The patch this nanobody covers on an Smr domain-containing protein from Alphaproteobacteria is made of strand residues and the loops beside them. The strands offer an isoleucine and two acidic side chains, while the loops carry a tryptophan, a lysine, histidines and glycines.

The target sequence is: MRKLDLHDLTLEEAYDEFNEFINRAYSDNISKVEVITGKSGQIRREFPYWSENSHQIKYHEMSWHGGSFVIKIEKKF

The starting nanobody is: QLQLVESGGGLVQAGGSMRLSCAASRNVFNRVVGWHRQAPGKQRELVAKISSVSTDYADSVKGRFTISRDNTKNTVYLQMNSLKVEDTAVYYCAAFDDRTLKEYWGQGTQVTVSS

Predicted starting complex, target first:
Amino acid sequence: MRKLDLHDLTLEEAYDEFNEFINRAYSDNISKVEVITGKSGQIRREFPYWSENSHQIKYHEMSWHGGSFVIKIEKKF
Amino acid sequence: QLQLVESGGGLVQAGGSMRLSCAASRNVFNRVVGWHRQAPGKQRELVAKISSVSTDYADSVKGRFTISRDNTKNTVYLQMNSLKVEDTAVYYCAAFDDRTLKEYWGQGTQVTVSS
Repeated sequence: MRKLDLHDLTLEEAYDEFNEFINRAYSDNISKVEVITGKSGQIRREFPYWSENSHQIKYHEMSWHGGSFVIKIEKKF
Repeated sequence: QLQLVESGGGLVQAGGSMRLSCAASRNVFNRVVGWHRQAPGKQRELVAKISSVSTDYADSVKGRFTISRDNTKNTVYLQMNSLKVEDTAVYYCAAFDDRTLKEYWGQGTQVTVSS
């Protein structure tokens, strides 16, 4: 499963990396990816909004440990 | 890096008890540690987790299983009581380190509950 680690990034950098990562996964017909946010901080708090506002994301679920999200990517046709 | 080794699995009669151990190569007090299980033909599921502030359990094991730790031995335990045939699975220990954002898994230990 493809993974993106957003730690050590500014909020603006993380948002840009997130969108680029999702766009690439969609283009490559990857069905699921993981985005690592950590358990706290601004990126962790903002991630659900970024995910819910992406047209290429079907849904997201928080991992068992709470430090990442597993994301279902929409199928490209 | 962090190594996790499960032990204590085996064969047990329904209604019986068993304790699993997860030995860590380093202190795990400030990490989230979870016990997961995978039954034949099913997806792996979280059974119990422990952090510095809380414990949490799957509904299917509440009241029967208890997660605990001994920081002097770098070991996390899963006490399993009132075992049922449906508890039969490979049990895995996992840890997540919020500082490094790395996830670690053991190799698993088989638990078989016979009727």

At the start, the binder gathers V32, H36, L46, K49 and A94 around target W64, while its CDR3 loop reaches across target H7, I36, K39, H65 and G67. Every mutation below is in the binder. All structures and binding effects here are computed rather than measured, and may be mistaken.

The first step pairs V33→A in CDR1 with F96→P in CDR3. V33 only grazes target W64, whereas F96 rests on target K39, H65 and G67. The variant underperforms the start in silico, and no reliable bound arrangement emerges. Proline removes an aromatic ring and constrains the backbone, a plausible cause, though the two mutations are not separated.

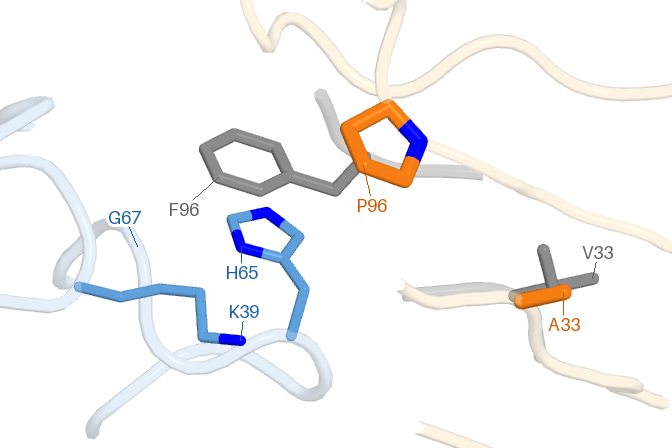
F96→P and V33→A laid onto the earlier pose, with old side chains gray, new ones orange and target K39, H65 and G67 blue. These views use one predicted model apiece and draw its polar contacts as dashes; a bond that most other predictions lack is treated as absent in the text.

Next come F96→W and L101→M, replacing that same phenylalanine and a CDR3 leucine lying against target H7 and I36. In silico, the pair outperforms the start by a wide margin and becomes the current lead. Both positions keep their partners, while W96 adds target I36, and M101 and binder D98 both reach target G38. A broader ring and a longer, flexible chain probably fill this surface more completely.

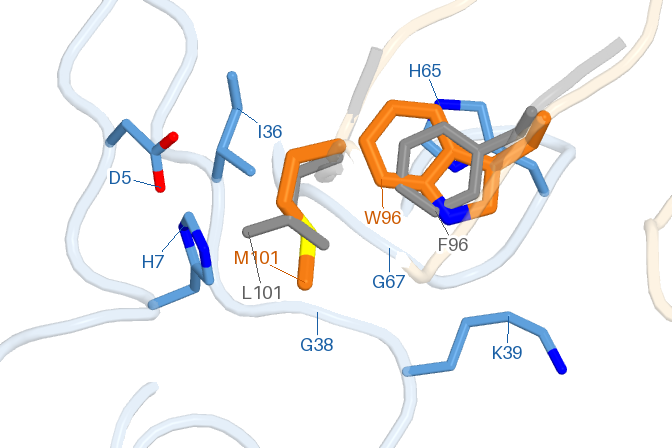
F96→W and L101→M beside target H7, I36, G38, K39, H65 and G67.

A94→V enlarges a CDR3 alanine touching target W64, and M101→L replaces the methionine on target H7, I36 and G38. Together they heavily underperform the current lead in silico. V94 still meets W64, but L101 loses G38, and binder W96 comes away from target I36 and K39. The branched valine may shift the loop, or the shorter leucine may support it less well.

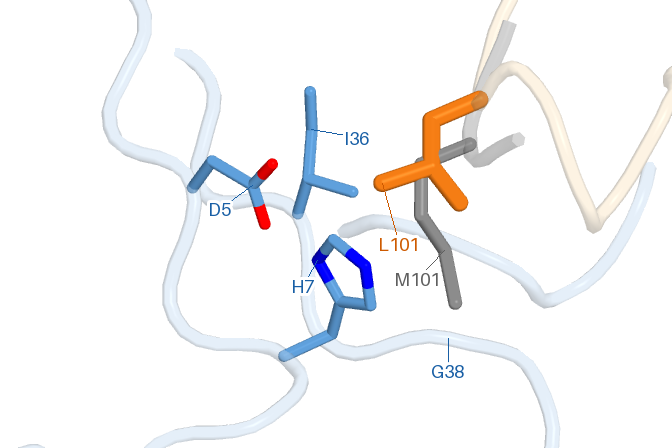
M101→L with target D5, H7, I36 and G38.

W96→T puts a small polar side chain where the ring spans target I36, K39, H65 and G67. This step underperforms badly in silico, leaving the binder's placement uncertain. Threonine is probably too short to bridge those residues.

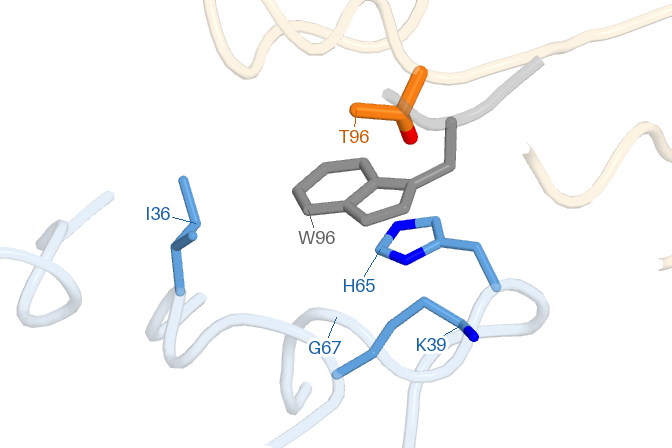
W96→T overlaid on the earlier pose, with target I36, K39, H65 and G67.

W96→F exchanges the same tryptophan for a smaller aromatic ring. The result underperforms the current lead in silico. F96 keeps target K39, H65 and G67 but misses I36. Nearby, binder D98 leaves target G38 and trades its hydrogen bond to the K39 backbone for a salt bridge. This isolates a benefit of tryptophan, likely its extra reach.

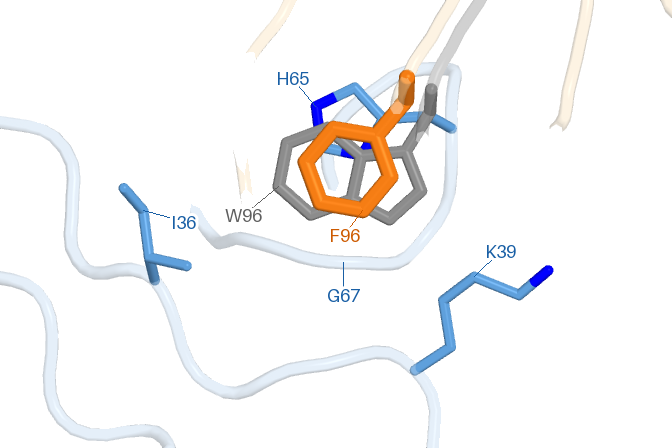
W96→F among target I36, K39, H65 and G67.

E103→L removes a CDR3 glutamate that sits near the like-charged target E34, hydrogen-bonds to target W64 and H65, and leans on H65. In silico it underperforms by a long way, with no dependable model of the complex. Leucine's side chain cannot make those hydrogen bonds, which seem to be worth more than any relief from repulsion.

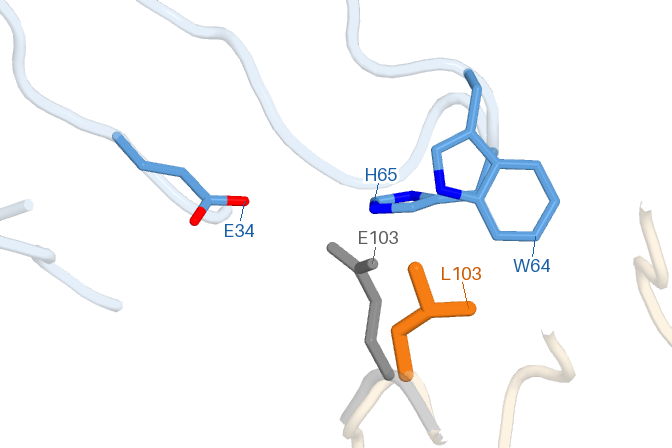
E103→L placed on the earlier pose, near target E34, W64 and H65.

D98→W changes the CDR3 aspartate that touches target G38 and K39 and hydrogen-bonds to the K39 backbone. The mutation underperforms in silico. W98 adds target G67, but the hydrogen bond goes, and binder V32 and W96 both lose K39. The bulky, uncharged ring appears to disturb the fit around that lysine.

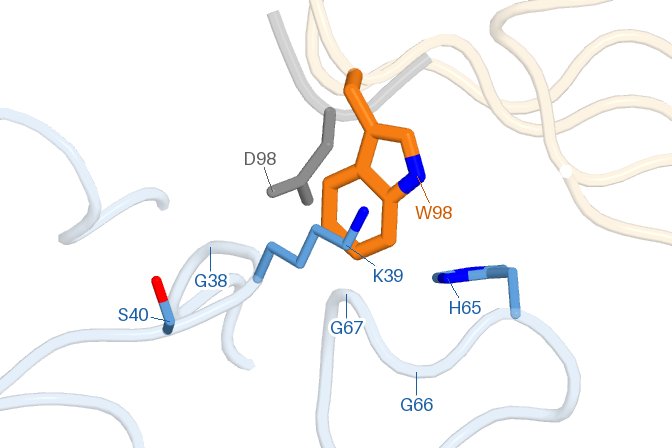
D98→W beside target G38, K39, S40 and G67.

The following step combines W96→F and M101→G, at residues that share target I36 and between them extend from target H7 to G67. This combination underperforms the current lead in silico. F96 loses I36, and G101 merely brushes H7 and I36. Binder R99 gains a backbone hydrogen bond to H7, while binder E103 stops resting on target H65. The new bond apparently cannot repay the lost packing.

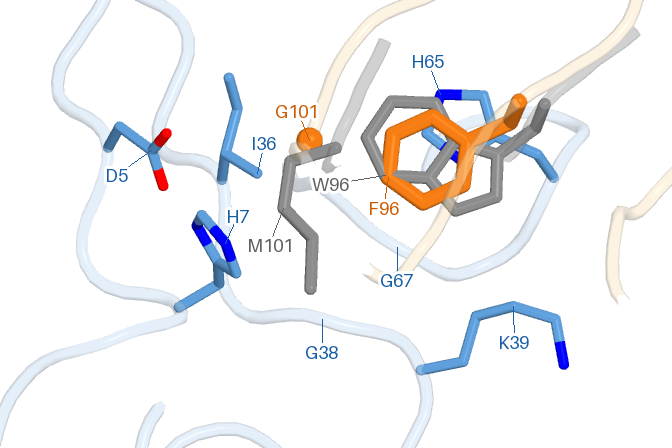
W96→F and M101→G with target H7, I36, G38, K39, H65 and G67.

D98→Q turns the aspartate on target G38 and K39 into a longer, neutral amide. It underperforms sharply in silico, although the same contacts survive, including the hydrogen bond. Both replacements at 98 remove a negative charge near K39, which may matter, but the contacts do not explain why glutamine costs more than tryptophan.

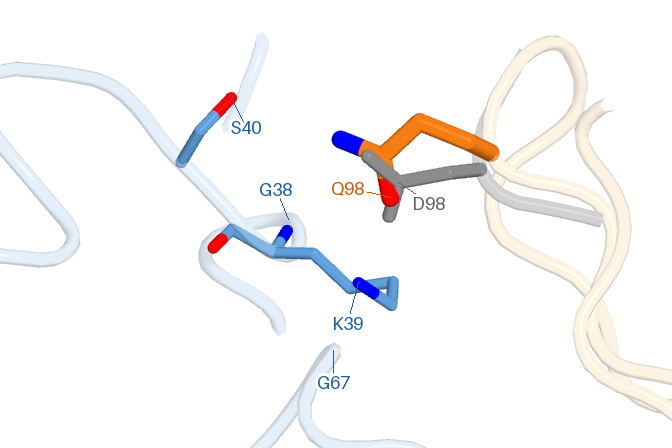
D98→Q next to target G38, K39, S40 and G67.

V32→N and A94→V alter two neighbours of target W64, with V32 in CDR1 also touching target K39 and H65. The variant greatly underperforms in silico and cannot be placed on the target with confidence. A polar amide in a packed spot or crowding at 94 could be responsible. A94→V appears in two large losses, but never alone.

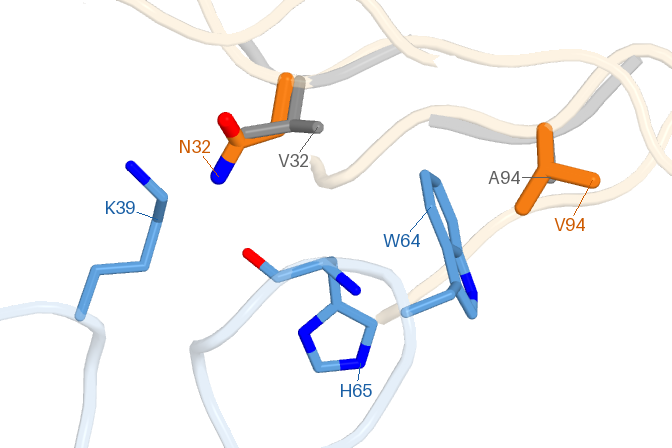
V32→N and A94→V superimposed on the earlier pose, with target K39, W64 and H65.

S51→D adds a negative charge in CDR2, where serine makes no lasting contact with the target. It outperforms the current lead in silico and is carried forward. D51 forms a salt bridge with target K39, which seems to outweigh binder E103 losing its hydrogen bond and packing with target H65.

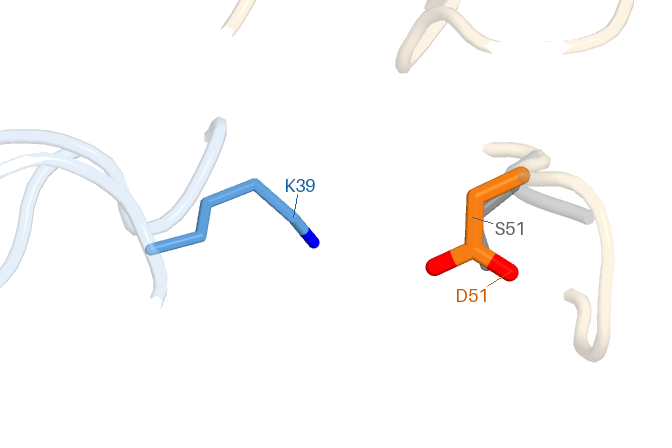
S51→D and target K39.

W96→Q and D98→Q replace the ring over target I36, K39, H65 and G67 and the aspartate against target G38 and K39. In silico, the double mutant severely underperforms the current lead, and no trustworthy complex results. Losing both aromatic surface and charge is the likely reason, in line with the single mutations at these positions.

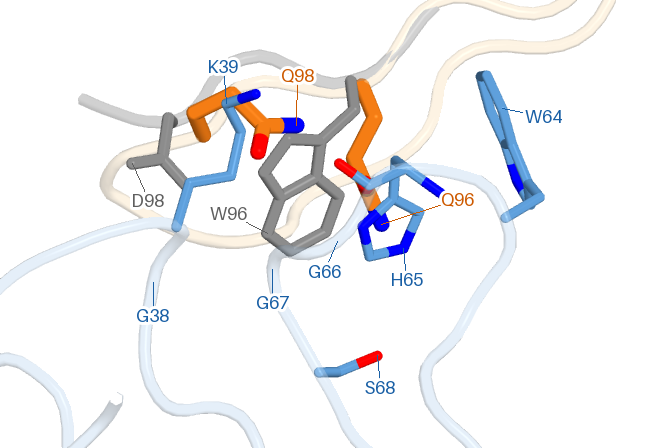
W96→Q and D98→Q set on the earlier pose, with target G38, K39, W64, H65 and G67.

R31→L swaps out a CDR1 arginine that has no consistent partner on the target. The variant outperforms in silico and takes over as the current lead. Leucine finds no consistent partner either, so contacts do not explain the gain.

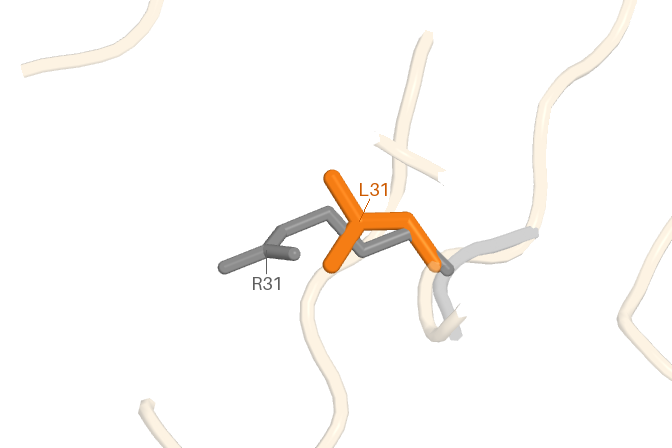
R31→L, with no target residue close enough to draw.

E103→R reverses the charge of the glutamate that now hydrogen-bonds to target W64 and still lies near target E34. The reversal strongly underperforms in silico, with the bound position left unresolved. Arginine could in principle attract E34, but as with leucine, losing a hydrogen-bond acceptor probably matters more.

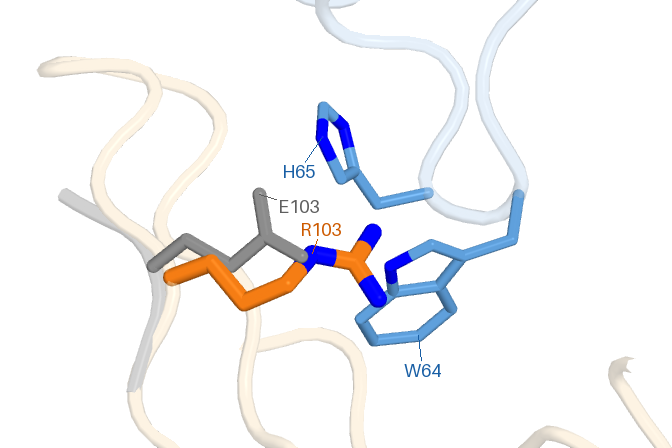
E103→R laid over the earlier pose, beside target W64 and H65.

V32→P replaces the valine nestled against target K39, W64 and H65. This step underperforms in silico. P32 loses W64, binder D51 loses its salt bridge to K39, and binder E103 moves from W64 to H65. Proline may reshape CDR1 enough to unsettle the surrounding contacts.

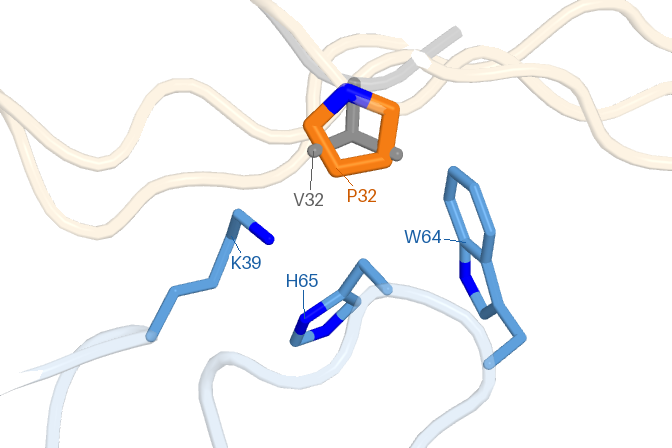
V32→P with target K39, W64 and H65.

W96→F and M101→G return, now alongside L31 and D51. Here W96 covers target I36, K39, W64, H65 and G67, and M101 covers target H7, I36 and G38. The pair underperforms the current lead in silico. F96 retains only H65 and G67, and G101 hardly reaches H7 and I36. New hydrogen bonds from binder R99 to H7 and binder E103 to H65 seem unable to offset the missing bulk.

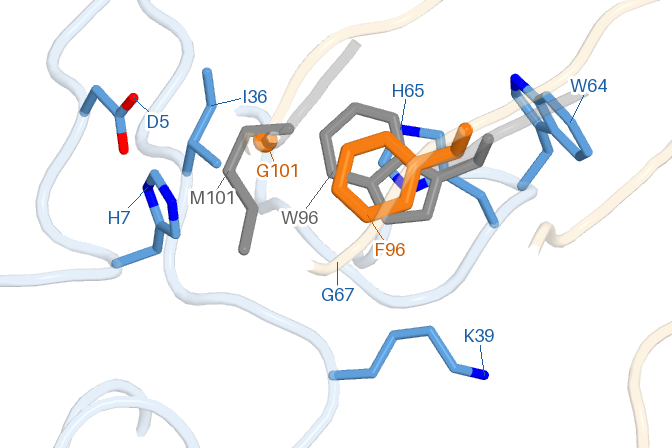
W96→F and M101→G amid target H7, I36, K39, W64, H65 and G67.

The best design overall carries R31→L, S51→D, F96→W and L101→M. It far outperforms the start in silico, and its interface is predicted with confidence.

Its sequence is: QLQLVESGGGLVQAGGSMRLSCAASRNVFNLVVGWHRQAPGKQRELVAKIDSVSTDYADSVKGRFTISRDNTKNTVYLQMNSLKVEDTAVYYCAAWDDRTMKEYWGQGTQVTVSS

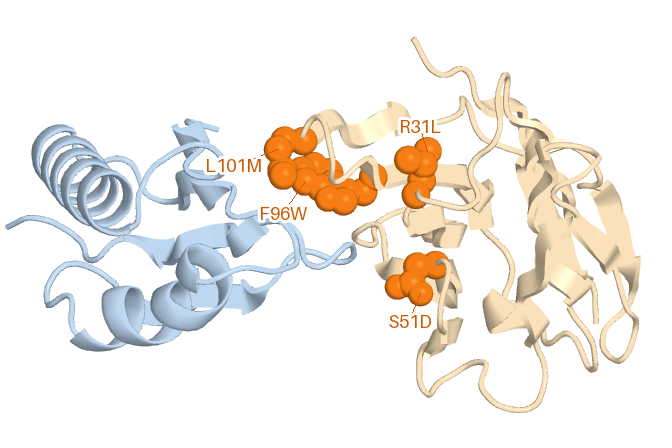
The whole final complex, with the target pale blue, the binder pale orange and side chains that differ from the start as orange spheres.

For this target, the predictions favor a large aromatic at binder position 96, where tryptophan stretches from target I36 to W64 and H65. Methionine at 101 complements it over target H7, I36 and G38, though it is never mutated alone. Target K39 appears to want short acidic partners, with binder D51 pairing with its charge and D98 holding its backbone. Around target W64, the favored binder keeps V32, A94 and the hydrogen-bonding E103, along with H36, L46 and K49, which go untested. Leucine is preferred to arginine at 31 for no evident reason.

The predictions argue against shrinking binder position 96, putting larger neutral residues at 98, placing proline at 32, or replacing E103 merely because a like charge is nearby. Valine at 94, asparagine at 32 and glycine at 101 also look best avoided, although that evidence comes only from paired mutations.